Researcher: The target is a WD_REPEATS_REGION domain-containing protein from Protostomia, with this sequence: MVFSTTLTQQVMGHTSVVSGRVESQLIAHDKEVYDIAFSRAGSGRDMFASVGADGSVRMFDIRNLKHSTIIYEDLNHAPLLRLAWNKQDTNYLATFAVDSVEVIILDLRVPCTPVARLNSHRAYVNGLAWAPHSSCHLCTASEDCQALIWDIQSMPRAIEDPILAYTAAGEINQIQWSSTQPDWIAICYNSAMEILRV

The starting nanobody, numbered sequentially rather than by an antibody scheme, is: QVQLQESGGGLVQAGGSLRLSCAASGSISSRSNMGWYRQAPGKQRELVAAITGDGSTDYANSVKGRFTISRDNAANTVYLQMNSLKPEDTAVYYCNVRRYFNGIVVREYWGQGTQVTVSS

Modelled complex:
Amino acid sequence: MVFSTTLTQQVMGHTSVVSGRVESQLIAHDKEVYDIAFSRAGSGRDMFASVGADGSVRMFDIRNLKHSTIIYEDLNHAPLLRLAWNKQDTNYLATFAVDSVEVIILDLRVPCTPVARLNSHRAYVNGLAWAPHSSCHLCTASEDCQALIWDIQSMPRAIEDPILAYTAAGEINQIQWSSTQPDWIAICYNSAMEILRV
Amino acid sequence: QVQLQESGGGLVQAGGSLRLSCAASGSISSRSNMGWYRQAPGKQRELVAAITGDGSTDYANSVKGRFTISRDNAANTVYLQMNSLKPEDTAVYYCNVRRYFNGIVVREYWGQGTQVTVSS
């Protein structure tokens, strides 16, 4: 991904046109970077986070790329494969590690320790996404052939079970929650894609 | 962490056969490729055979028709059947597992190796 640091143009209505040149380059992790997520629009547009092979979640401010904050480190340094920033409450992120059945929820105000662990999947997690219009709903997808919908409203109480489950005909590779149609989730497995109404 | 343990190596006469096995200490995702590499003294480690989770295989030209790779996903084990062995096959044979995620290798495991010696 190419970052632009031309702040005056971005502030003055730069319209997401890719400039085609490198504006800034930084060394983000001790090992390979696997995923990046920006905070949702508004006051959070200056922030992004990343995960990688070193097992950390790191947060950056575009206005001061010299410094980063480690929000979370896996105790065994297991690679973290994906992350997602909550679309309605910018304090929350979700991530999972390679070969894990568990999704963890992180709160930027309580660094270093997950605020929730979602572990009903019976095989490795491959994807996750937050709902576009709720701060409390996220979906997860796994090699157990299940897509699960989670409601985390009861935090700090333990989240024991998902609120919805769908079993696909194969191991789910990816899941997305439509950003404009909150009733719709897409999954893919094998050569198939399915649109689920929730 | 997954640990890989090779077995089945040893001394064999030219024209003979050996079967190598490599057992993983934990579950191996279907998104992992398993394989055998070998390294003779003074030479670089080279691929011998590889097999994907769905059973597609690849062989080095020097072993095609003589070696067969197979895997048992339920047992987390990969095998190499080596027939018509030649002195040139003498090497340490290493088991390898590569875990993929979205086309990227995100973990790689190696065994400690097993010696195969083919006498003339």

Modeller: Nothing here is measured in a lab; the structures and the verdict on each substitution both come from computational prediction.

Researcher: What happens with S to Y at binder position 30, together with R to W at position 107?

Modeller: That candidate is a much poorer predicted binder. In the starting nanobody, S30 in CDR1 hydrogen-bonds to target E171, and R107 in CDR3 rests against target P79 and V98. The bulky aromatics may fit badly, but the candidate has no reliable docking arrangement, and neither substitution can be blamed alone.

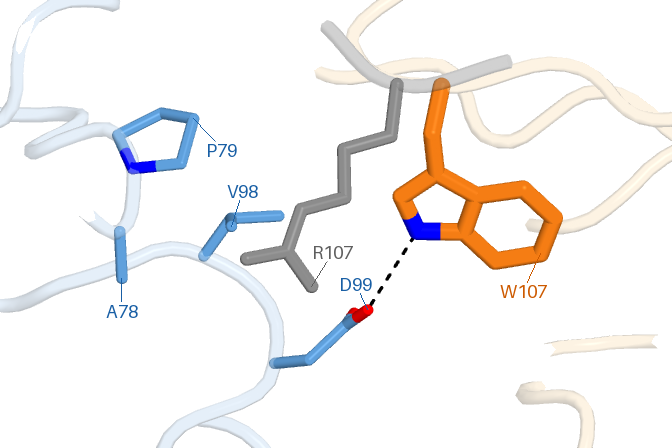
R to W at position 107 beside target A78, P79, V98 and D99, with the old side chain gray, the new one orange and target residues blue. In every panel, a dashed line is a polar contact in that particular model; the description keeps to bonds found in a majority of the models.

Researcher: And R to N at position 31?

Modeller: It is computed to be unfavorable. R31 in CDR1 forms salt bridges with target E143 and E171 and a hydrogen bond with target N173. The new contacts are uncertain, but a short, neutral asparagine cannot make salt bridges, which probably matters at this acidic patch.

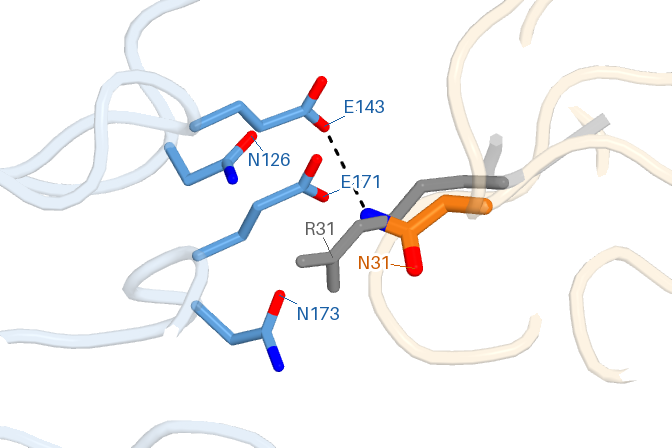
R to N at position 31, with target N126, E143, E171 and N173.

Researcher: What about R to L at position 99 with F to R at position 101?

Modeller: The pair is computed to be strongly unfavorable. Both sit in CDR3, where R99 touches target V98 and forms salt bridges with target D99 and E143, while F101 lies against target L81, R82 and N126. No dependable placement emerges for the candidate. Removing a positive charge beside acids could hurt, as could adding one beside target R82.

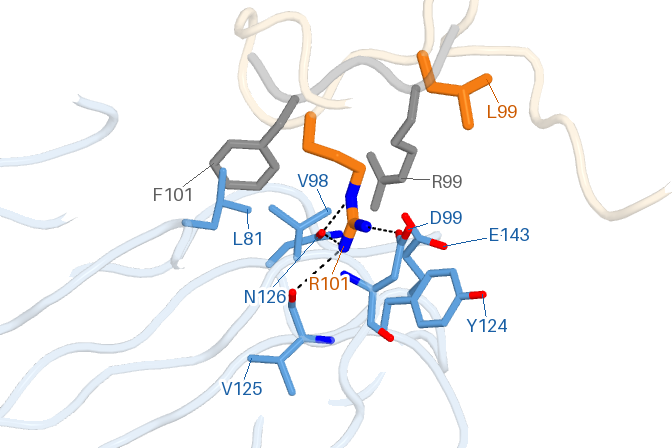
R to L at position 99 and F to R at position 101, with target L81, V98, D99, N126 and E143.

Researcher: How about I to R at position 104 with R to K at position 107?

Modeller: This is a better predicted binder, and it becomes the parent sequence. In CDR3, I104 only grazes target Y34, whereas R104 forms a salt bridge with E32 on a target loop. K107 keeps the contact with target V98 but loses P79, and binder Y109 gains a hydrogen bond to target D99. The new polar contacts plausibly explain the gain, though the credit cannot be divided between the substitutions.

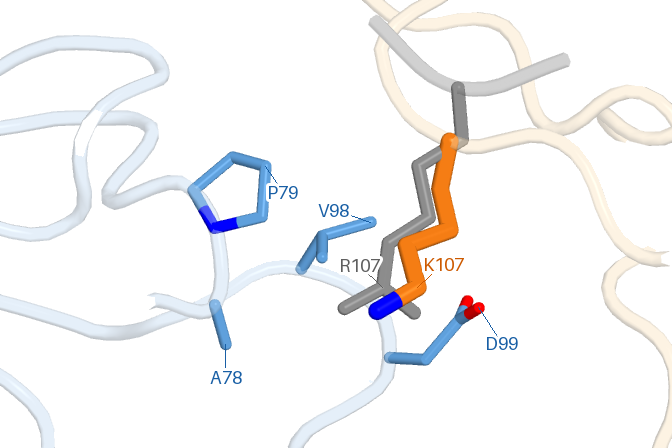
R to K at position 107, with target A78, P79, V98 and D99.

Researcher: What comes of S to R at position 27 and S to H at position 30?

Modeller: Together they are computed to be about neutral, so the parent sequence stays. In CDR1, R27 keeps serine's packing and backbone hydrogen bond with target Y124, adding contact with target A123 and salt bridges to E143 and E171. H30 still hydrogen-bonds to target E171 and also leans on it. The contacts do not explain why these additions bring no gain.

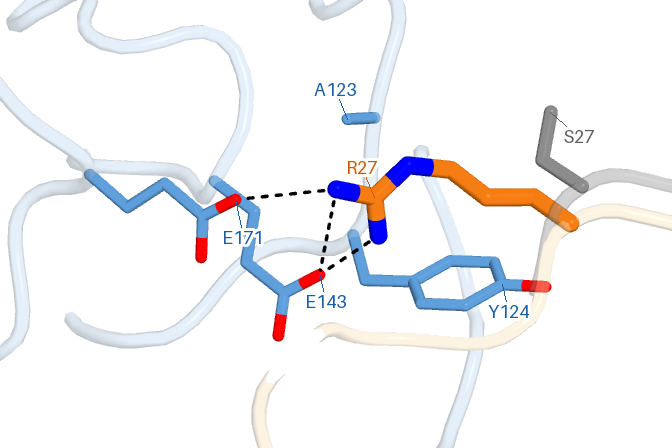
S to R at position 27, with target A123, Y124, E143 and E171.

Researcher: And S to N at position 29 with F to Y at position 101?

Modeller: The result is a poorer predicted binder. S29 in CDR1 touches target Y124 and hydrogen-bonds to target E143; N29 keeps that bond but packs against E143 instead of Y124. Y101 retains the ring's contacts with target L81, R82 and N126 and adds a hydrogen bond to the N126 backbone. Losing the Y124 contact may be the cost, but this pair cannot establish that.

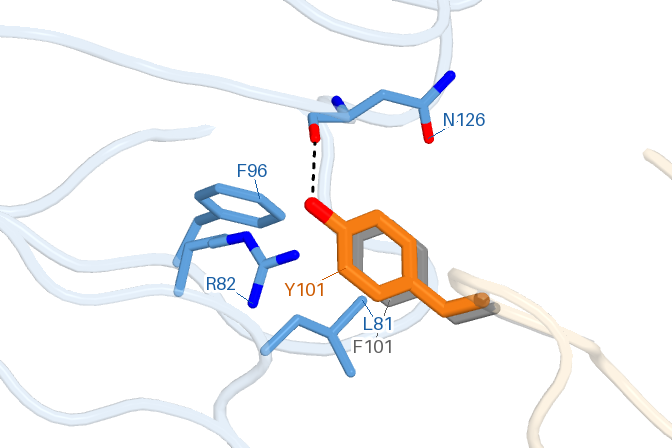
F to Y at position 101, with target L81, R82, F96 and N126.

Researcher: What does S to M at position 27 do?

Modeller: It is computed to be favorable and joins the parent sequence. M27 preserves the packing and backbone hydrogen bond with target Y124 and also reaches target A123. Its flexible, nonpolar side chain probably covers this loop better than serine. Arginine also reaches A123 in the earlier neutral pair, so reach alone may not be enough.

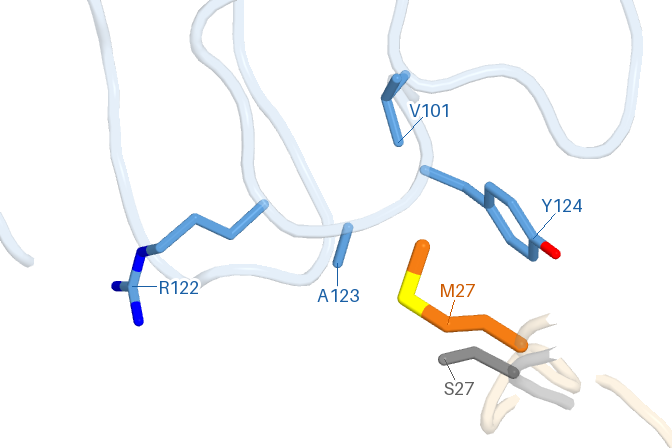
S to M at position 27, with target V101, R122, A123 and Y124.

Researcher: How does F to M at position 101 fare?

Modeller: It gives a much poorer predicted binder. In the parent sequence, F101 sits against the target strand residues L81 and R82, while the methionine candidate cannot be placed with confidence. Since methionine is also hydrophobic, this suggests that the flat, rigid ring matters.

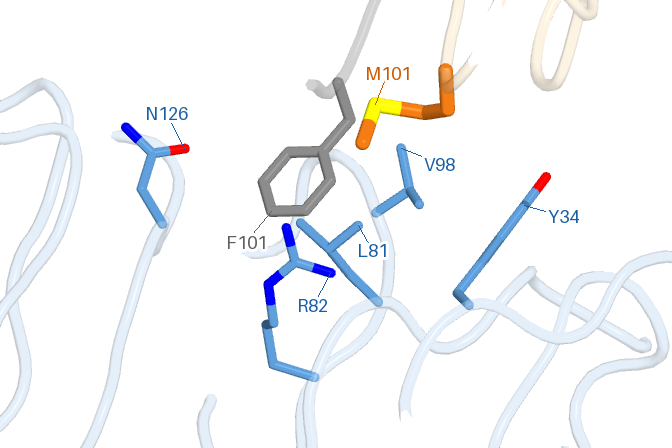
F to M at position 101, with target Y34, L81, R82, V98 and N126.

Researcher: What about S to N at position 29 by itself?

Modeller: Alone, it is computed to be strongly unfavorable. Again the hydrogen bond to target E143 survives while the packing shifts from target Y124 to E143. Small serine seems to suit this spot, engaging both residues. N29 could therefore account for the earlier loss alongside Y101, although the parent sequence differs and the tyrosine's own effect remains unknown.

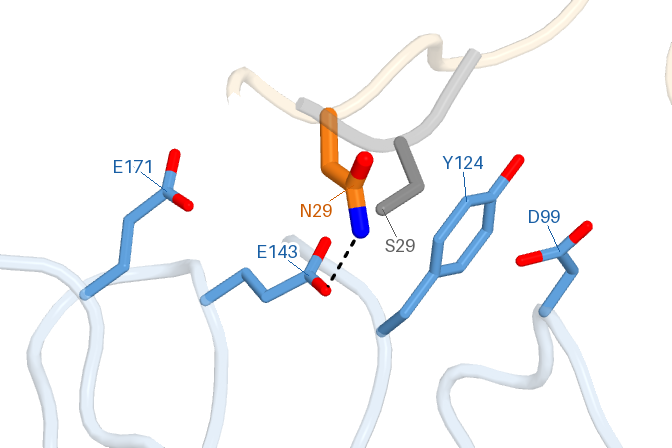
S to N at position 29, with target D99, Y124, E143 and E171.

Researcher: And S to T at position 30?

Modeller: Predicted binding is essentially unchanged, and serine stays. Both side chains carry a hydroxyl and hydrogen-bond to target E171, so threonine's extra methyl group appears to be tolerated without adding anything.

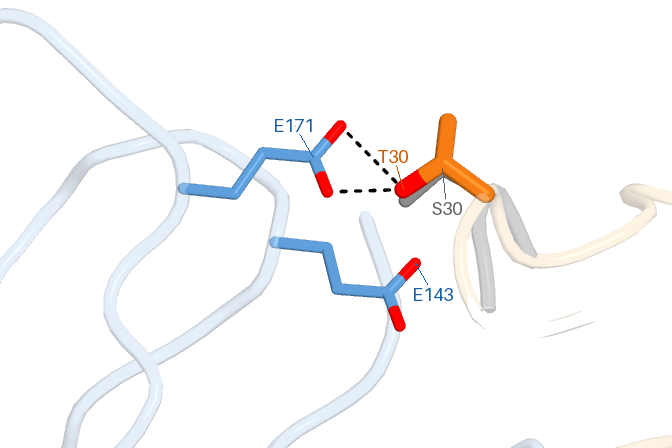
S to T at position 30, with target E143 and E171.

Researcher: What follows from M to A at position 34?

Modeller: This candidate is a better predicted binder and becomes the parent sequence. Neither methionine nor alanine at this CDR1 position makes a consistent contact with the target, so the contacts do not explain it. An indirect effect on how the loop sits is only a possibility.

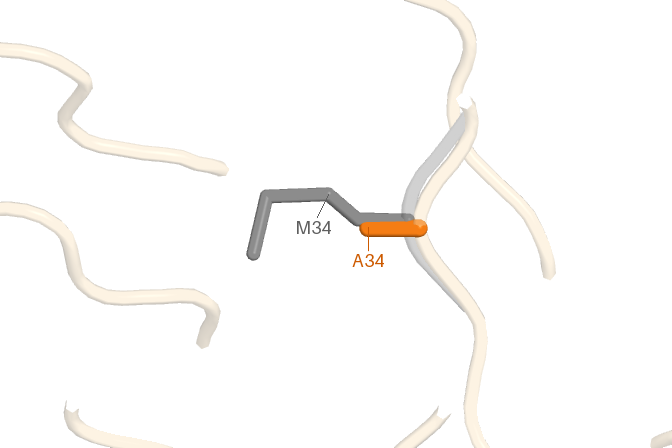
M to A at position 34, with no target residue close enough to be drawn.

Researcher: How about Y to F at position 109?

Modeller: That substitution is computed to be strongly unfavorable. Y109 in CDR3 hydrogen-bonds to target D99, whereas phenylalanine only brushes it. The two side chains differ by just a hydroxyl, which points to that hydrogen bond as important.

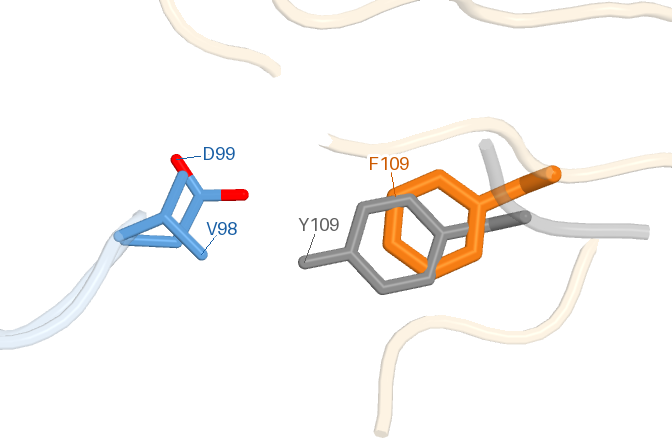
Y to F at position 109, with target V98 and D99.

Researcher: What happens with M to S at position 27?

Modeller: Restoring serine makes a poorer predicted binder, so methionine stays. M27 now lies along target R122, A123 and Y124, while serine keeps only the packing and backbone hydrogen bond with Y124. This supports the inference that methionine helps by covering more of the loop.

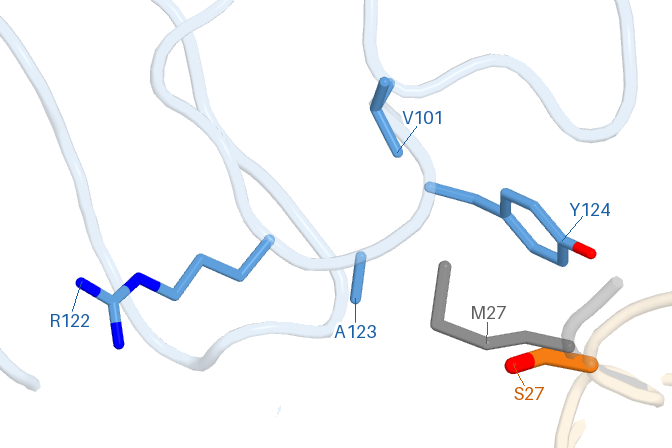
M to S at position 27, with target V101, R122, A123 and Y124.

Researcher: And K to A at position 107?

Modeller: The computed effect is roughly neutral, and the parent sequence keeps lysine. Alanine still touches target V98, and binder V2 gains a contact with target D99. Lysine's length and charge seem dispensable here, unless that new contact offsets their loss.

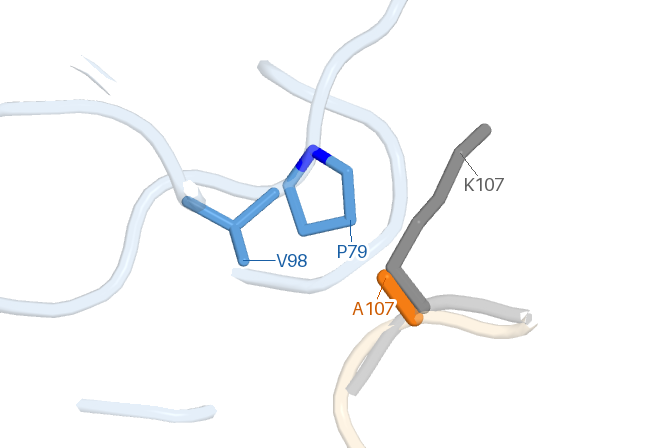
K to A at position 107, with target P79 and V98.

Researcher: What about S to N at position 30 with F to R at position 101?

Modeller: This combination is a much poorer predicted binder. In the parent sequence, S30 bonds to target E171 and F101 meets target L81 and R82; the candidate's position is too uncertain to assign contacts. Given the methionine result at 101, losing the ring is a reasonable suspect, but N30 may contribute too.

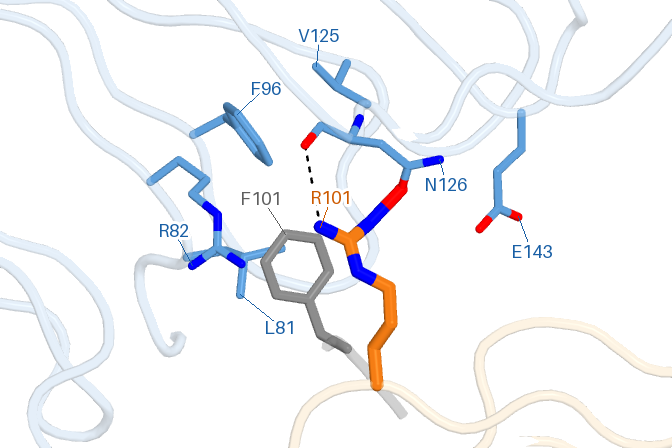
F to R at position 101, with target L81, R82, F96, N126 and E143.

Researcher: Which design comes out best overall?

Modeller: The one carrying S to M at position 27, M to A at position 34, I to R at position 104 and R to K at position 107. It is a much better predicted binder than the start, with moderate confidence in its modelled interface. Its sequence is: QVQLQESGGGLVQAGGSLRLSCAASGMISSRSNAGWYRQAPGKQRELVAAITGDGSTDYANSVKGRFTISRDNAANTVYLQMNSLKPEDTAVYYCNVRRYFNGRVVKEYWGQGTQVTVSS

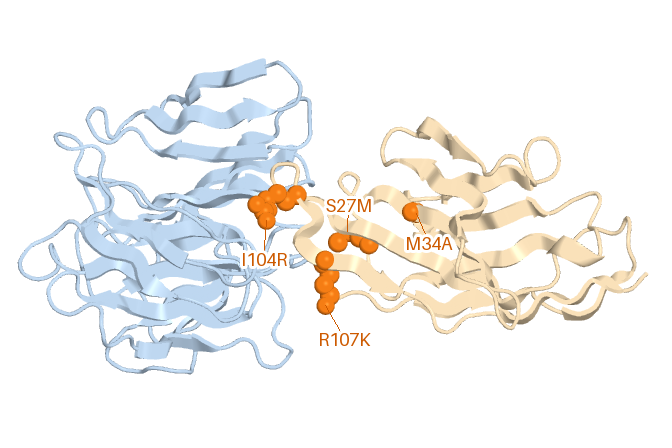
The whole final complex, with the target pale blue, the binder pale orange and side chains that differ from the start as orange spheres.

Researcher: What does this target want from a binder?

Modeller: In CDR1, the predictions favor methionine at 27 along the target loop from R122 to Y124, and polar partners for the target's acids: small serine at 29 for E143, serine or threonine at 30 for E171, and arginine at 31 for E171 and nearby N173. Alanine at 34 is also favored, for reasons the contacts leave open.

In CDR3, they favor phenylalanine at 101 against target L81 and R82, and tyrosine's hydroxyl at 109 for target D99. Arginine at 99 pairs with target D99 and E143, and arginine at 104 with target E32, though neither is tested alone. Binder V106, never varied, rests on target Y34 and L81, while position 107 accepts lysine or alanine.

The predictions argue against asparagine at 29 or 31, losing the ring at 101 or the hydroxyl at 109, and placing bulky aromatics at 30 and 107 together. Extra salt bridges or hydrogen bonds do not by themselves guarantee a better predicted binder.